# Fitting a nanobody to glycerol dehydratase

The surface this nanobody covers is mostly loop, with a little strand and helix alongside, and it mixes hydrophobic side chains, charges and exposed backbone. It belongs to a glycerol dehydratase from Bacillota, of which this sequence may be only one domain.

Target: MIIKKPSIFIYTNEPDSAALKETCAGIEEEGLFFELKEMEKSALDELAWHAANDSMLGSGIGIRGNHIALQMRGLDKGYNIQSYQNPTKEQCRKLGANSARAIKKLAFKE

Starting nanobody: DVQLQASGGGSVQAGGSLRLSCVASQNISSLPWMGWYRQVPGSQRERVALIIGSITIYAGSVEGRFTISRDNAKNSIYLQMNNLKPEDSAVYYCRAYSSGNYWGQGTQVTVSS

Predicted complex (target, then binder):
């Protein structure tokens, strides 16, 4: 209990439930942990940037409504790695997987 | 600390090509990402290309013309710039992240019409 597991962070504001579910599934299928936190109203770019910079792994996802973005620690706010407006379930699943694959330095799922 | 040394800039006519190189002082395979940025006088630096492992990401204005690549054995990244346009004229900087952000010295690219 003293040592927290290194996790990919998902910061949300009123996220679409299907988008969130598929994103989490994508991370799980890549074998990494995630932590969820519902945030007060914030822009998508703020959610993604803070998630990445707060994560010990340096990988983070923002979900606001039907908007989703993947970010890494150290990159400029708003210059996301991937982002979608109104993503399909498949896009959410792949983005979740890619948050883990960026850490593992594997090719992204497309 | 990561020390970065960029080179390969120069003057070319529109339509020409240049290849920029950036050598890092340490093993780049352990770095989360590296990238190329450029700055025109009076403007902020803008991201041109980013490399994360095997993943490459480009600014829309250079996509299809520029290619970022990495050679881990030489601790280097490169920017191949083809079909250069006058608006590509800028000082180009390489950037790396480790425990913080590190910038190389700029290399001037000048494209004349």
């Amino acid at each position: 209990m003293i040592i927290k597991k290194p996790s990919i962070f998902i910061y949300t504001n009123e996220p679409d439930s299907a988008a969130l579910k598929e994103t989490c599934a994508g991370i799980e299928e890549e074998g990494l942990f995630f932590e969820l936190k519902e945030m007060e109203k914030s822009a998508l770019d703020e959610l993604a940037w803070h998630a990445a910079n707060d994560s010990m792994l340096g990988s983070g996802i923002g979900i606001r409504g039907n908007h989703i973005a993947l970010q890494m620690r150290g990159l400029d706010k708003g210059y996301n790695i991937q982002s979608y407006q109104n993503p399909t379930k498949e896009q959410c699943r792949k983005l979740g997987a890619n948050s883990a694959r960026a850490i593992k330095k594997l090719a992204f799922k497309e | 600390d990561v020390q970065l040394q960029a080179s390969g800039g120069g003057s070319v006519q529109a339509g020409g090509s240049l290849r920029l190189s950036c050598v890092a002082s340490q093993n780049i395979s352990s770095l989360p990402w590296m990238g190329w940025y450029r700055q025109v006088p009076g403007s902020q630096r803008e991201r041109v290309a980013l490399i994360i492992g095997s993943i490459t990401i480009y600014a829309g204005s250079v996509e299809g013309r520029f290619t970022i690549s990495r050679d881990n054995a030489k601790n280097s990244i490169y920017l191949q710039m083809n079909n250069l346009k006058p608006e590509d004229s800028a000082v180009y900087y390489c950037r790396a992240y480790s425990s913080g952000n590190y910038w190389g010295q700029g290399t001037q690219v000048t494209v004349s019409s």

Every structure and outcome here comes from computation, and none has been measured. Residues are numbered sequentially along each chain, without an antibody numbering scheme. Each step makes a substitution in the current lead, the best design so far.

## Step 1: G53R

Does G53R reduce the binder's affinity for the target? Yes, it is predicted to reduce it. The CDR2 glycine only grazes target K105, and with arginine there the binder has no reliable pose. A long, positive side chain may be unwelcome so near a lysine.

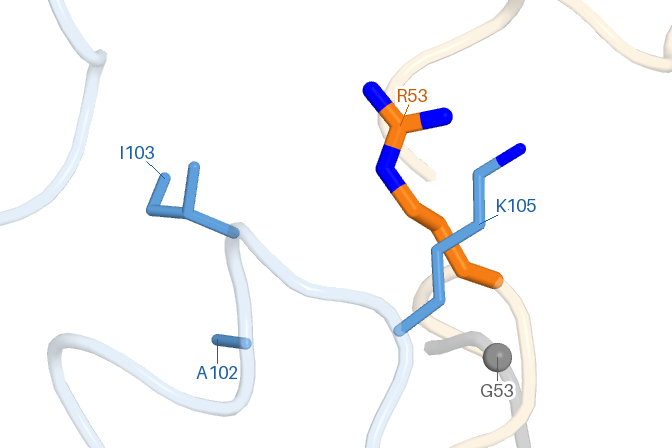
G53R near target A102, I103 and K105, with the old side chain gray, the new one orange and target residues blue. Each close-up shows one of several predicted models, with close polar atoms joined by dashes; the text follows the consensus of the predictions, so the two can differ.

## Step 2: N101F

Does the N101F variant outperform the current lead at binding? No, it is predicted to underperform badly. In CDR3, N101 hydrogen-bonds to the backbone of target G74. Phenylalanine's side chain cannot make that bond, which may be why the modelled complex becomes uncertain.

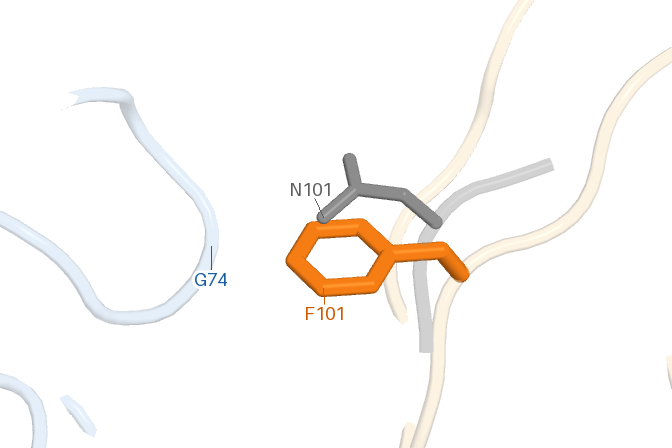
N101F beside target G74.

## Step 3: W33F

Would W33F be a step backward for this binder? Yes, predicted binding worsens. This CDR1 tryptophan lies against target G74 and L75 and hydrogen-bonds to the backbone of R73. The variant cannot be placed with confidence, plausibly because phenylalanine is smaller and lacks the ring NH.

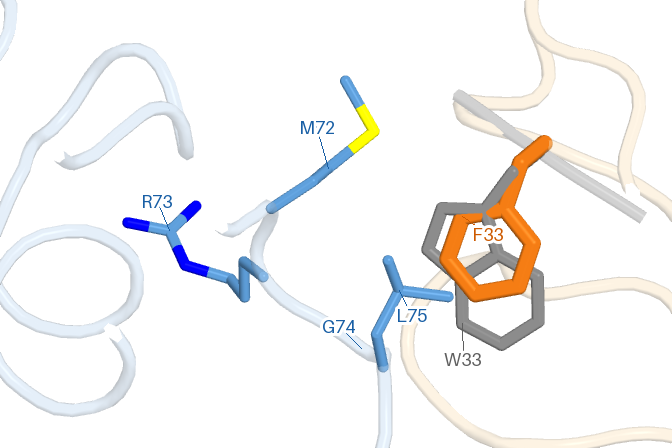
W33F with target M72, R73, G74 and L75.

## Step 4: Y97R

Would Y97R strengthen how the binder grips the target? No, the modelled grip is much weaker. Y97 in CDR3 rests against target R73 and G74, while the variant finds no dependable pose. Arginine gives up the aromatic ring and may also be repelled by R73.

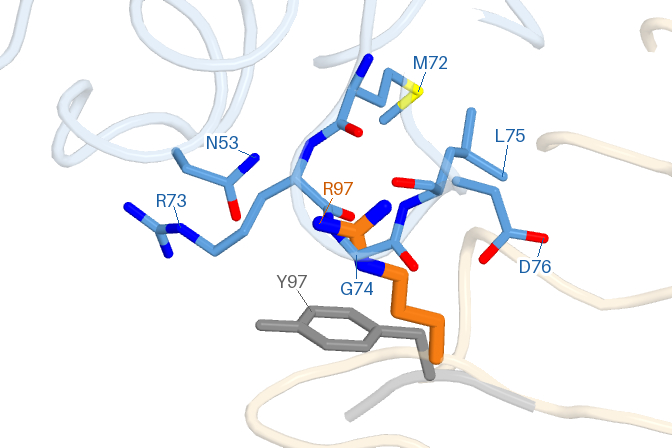
Y97R laid onto the earlier design's pose, with target residues including R73, G74 and L75.

## Step 5: S29F

Does S29F compromise recognition of the target? No, predicted recognition improves, and this variant becomes the current lead. The contacts do not explain why. In CDR1, S29 makes a backbone hydrogen bond to target K105, whereas F29 merely brushes that lysine. Binder R70 also comes close to K105, an ordinarily unfavorable meeting of like charges.

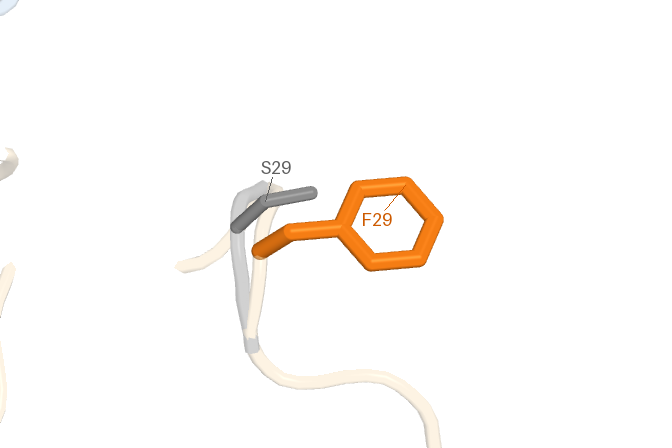
S29F, with no target residue close enough to be drawn.

## Step 6: S54I

Is S54I beneficial, detrimental or neutral? The prediction is beneficial, so I54 joins F29 in the current lead. This CDR2 serine has only a glancing contact with target K105, but isoleucine settles against L106 and A107. Covering those nonpolar loop residues probably accounts for the gain.

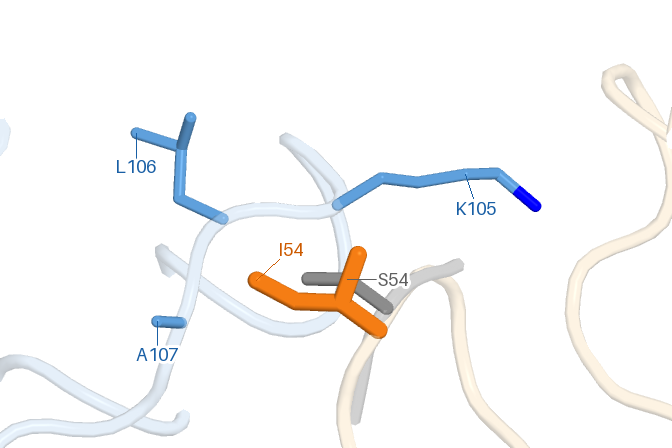
S54I with target K105, L106 and A107.

## Step 7: L31I

Does L31I reduce the binder's affinity? Yes, computed affinity falls sharply. L31 in CDR1 hydrogen-bonds through its backbone to target K105, which I31 hardly reaches. Binder I52 also loses contact with target A102, and binder N101 loses its bond to G74. Isoleucine branches closer to the backbone than leucine, so it may reshape the loop and shift the whole binder.

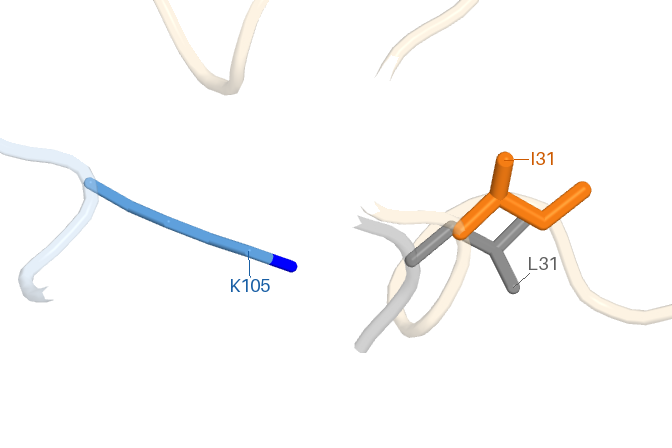
L31I beside target K105.

## Step 8: S30D

Does the S30D variant outperform the current lead? No, they are predicted to perform alike, and S30 stays. Aspartate could in principle pair with target K105, but like serine at this CDR1 position, it only skims the lysine.

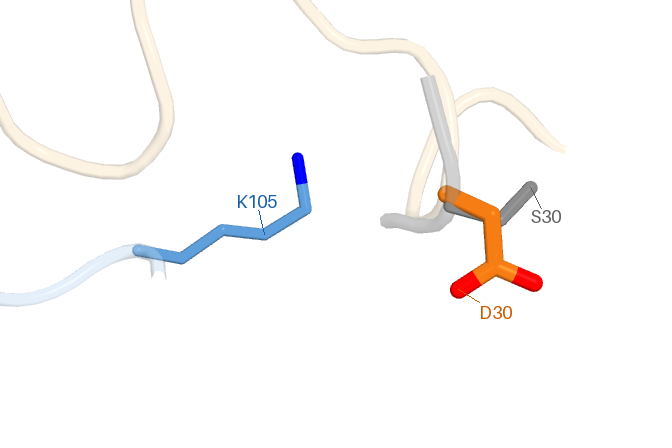
S30D near target K105.

## Step 9: R95E

Would R95E be a step backward? Yes, modelled binding worsens greatly. R95 in CDR3 forms a salt bridge with target D76 and a hydrogen bond to the backbone of G74. Glutamate keeps no lasting contact and is probably repelled by D76. The binder's framework R47 also loses its hydrogen bonds to the backbone of target Y79 and N80.

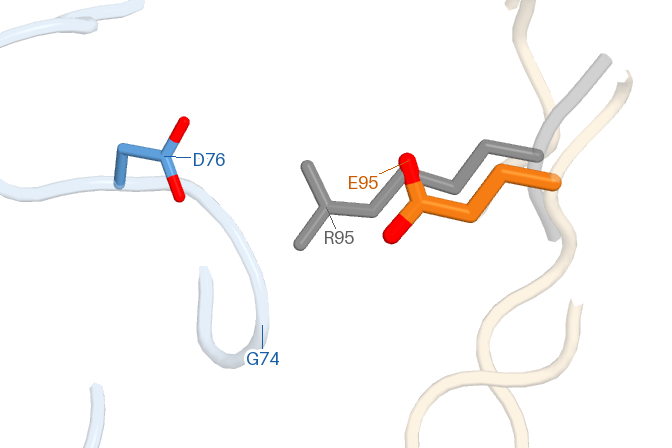
R95E with target G74 and D76.

## Step 10: R95F

Would R95F strengthen the binder's grip? No, it is predicted to weaken it severely. The arginine's links to target G74 and D76 give way to an uncertain pose. Since an uncharged replacement also fares poorly, losing those links seems costly even without any repulsion.

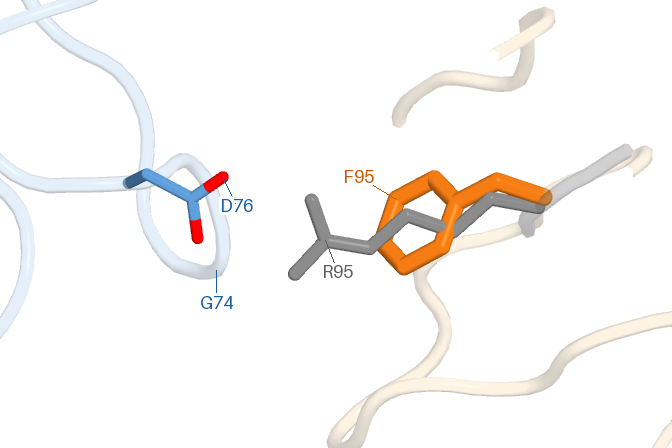
R95F laid onto the earlier design's pose, with target G74 and D76.

## Step 11: I55S

Does I55S compromise recognition of the target? No, predicted recognition improves greatly, and S55 enters the current lead alongside F29 and I54. Isoleucine at this CDR2 position leans on target F108. Serine keeps that contact and adds a hydrogen bond to the F108 backbone.

Binder I52 and I57 now reach F108 too, suggesting that the smaller side chain lets its neighbors close in. A backbone hydrogen bond from binder F29 to target K105, which comes and goes between models, is lost here.

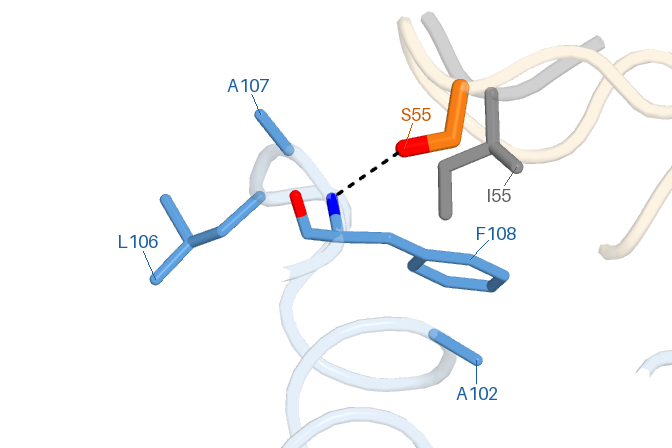
I55S with target A102, L106, A107 and F108.

## Step 12: S30D

With S55 in place, is S30D beneficial, detrimental or neutral? It is neutral in the prediction, as before. Either side chain stays at the fringe of target K105, with no salt bridge from the aspartate, and the current lead keeps S30.

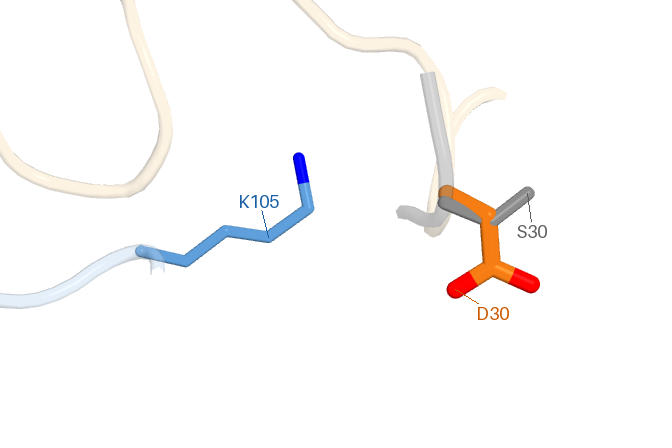
S30D beside target K105.

## Step 13: I52V

Does I52V reduce the binder's affinity? No, predicted affinity stays about level, and I52 is retained. This CDR2 isoleucine nestles among target M72, I81, A102 and F108. The shorter valine loses I81, and binder I57 slips off F108, but the remaining hydrophobic contact appears to be enough.

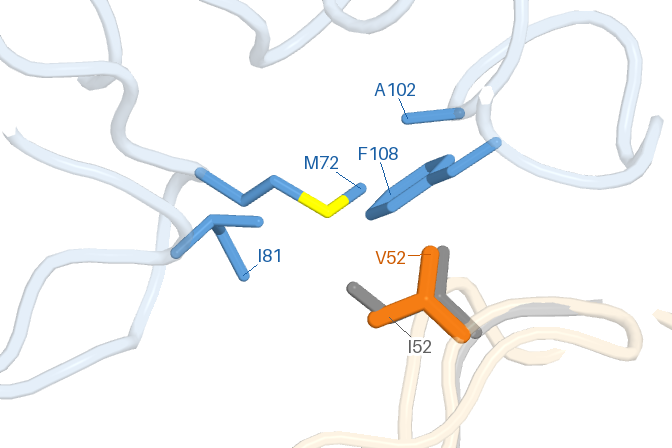
I52V with target M72, I81, A102 and F108.

## Step 14: S55W

Does the S55W variant outperform the current lead? No, its computed binding is far worse. Tryptophan still touches target F108 but lacks serine's hydrogen bond to its backbone. Binder I52 and I57 both lose F108, as though the large ring holds them away.

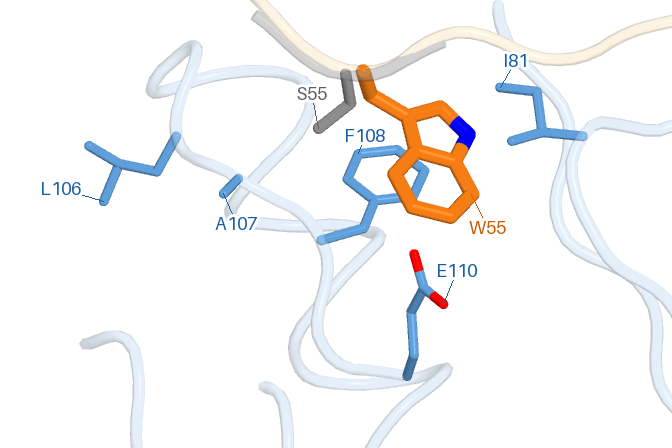
S55W with target residues including I81, A107 and F108.

## Step 15: S55Y

Would S55Y be a step backward? Yes, predicted binding worsens, though less than with tryptophan. Tyrosine contacts target F108 and also I81, which may soften the loss. Its hydroxyl does not reproduce serine's hydrogen bond, and binder I52 and I57 again come away from F108.

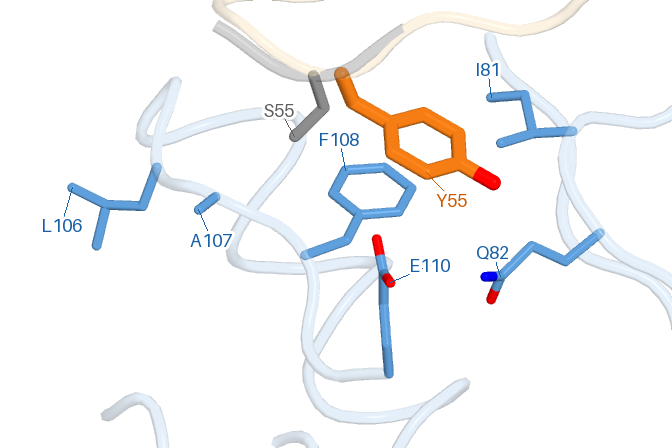
S55Y with target residues including I81, Q82 and F108.

## Step 16: Y97L

Would Y97L strengthen the binder's grip? No, the expected grip is far weaker. Tyrosine lies along target R73 and G74, and with leucine no trustworthy pose emerges. Leucine carries no charge, so repulsion cannot explain both results at this position. The loss of the broad, flat ring is a likelier common cause.

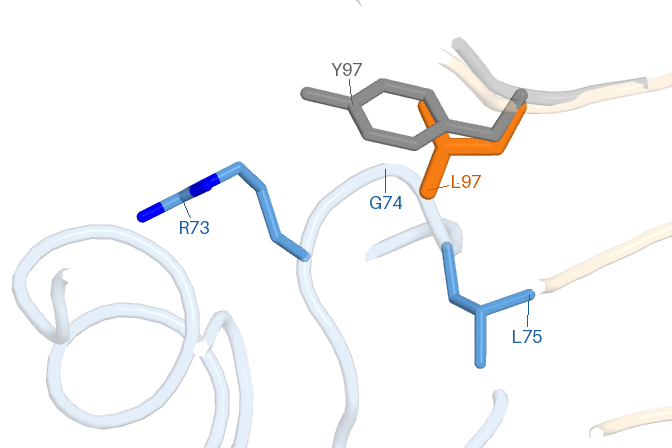
Y97L laid onto the earlier design's pose, with target R73, G74 and L75.

## The final design: S29F/S54I/I55S

The best design overall carries S29F/S54I/I55S. It is predicted to bind far better than the starting nanobody, and its interface is modelled with confidence.

Final nanobody: DVQLQASGGGSVQAGGSLRLSCVASQNIFSLPWMGWYRQVPGSQRERVALIIGISTIYAGSVEGRFTISRDNAKNSIYLQMNNLKPEDSAVYYCRAYSSGNYWGQGTQVTVSS

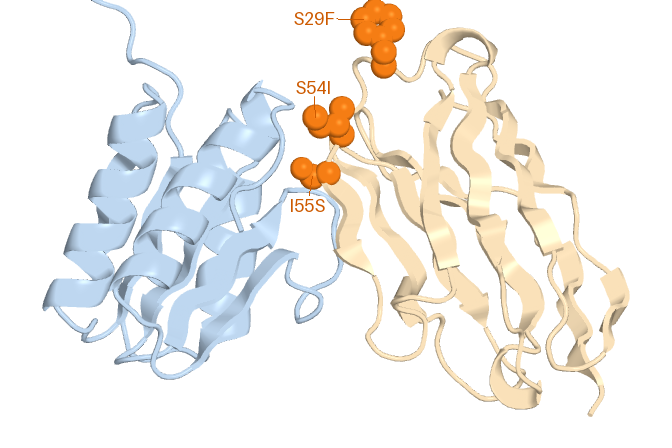
The whole final complex, with the target pale blue, the binder pale orange and side chains that differ from the start as orange spheres.

## What this target wants

Along the target loop from R73 to D76, the predictions favor aromatic rings and specific polar partners. Binder W33 and Y97 cover the loop, W33 and N101 hydrogen-bond to its backbone, and R95 engages G74 and D76. Every substitution tried at these positions lowers predicted binding. Nearby, binder L50 meets target L75, and R47 bonds to the backbone of Y79 and N80, though neither binder position is varied.

On the hydrophobic patch around target F108, the models favor aliphatic side chains flanking a small polar one. Binder position 52 takes isoleucine or valine, I54 covers target A107, and I57 contacts I81 and F108. At position 55, serine does better than isoleucine, tyrosine or tryptophan, apparently by bonding to the backbone while leaving room for its neighbors.

Near target K105, the predictions favor keeping binder L31 with its backbone hydrogen bond. They also prefer phenylalanine to serine at 29, for unclear reasons, and show no real preference between serine and aspartate at 30. The changes to avoid, by these models, are arginine at 53, isoleucine at 31, bulk at 55, and giving up the rings or polar contacts that hold the loop around target G74.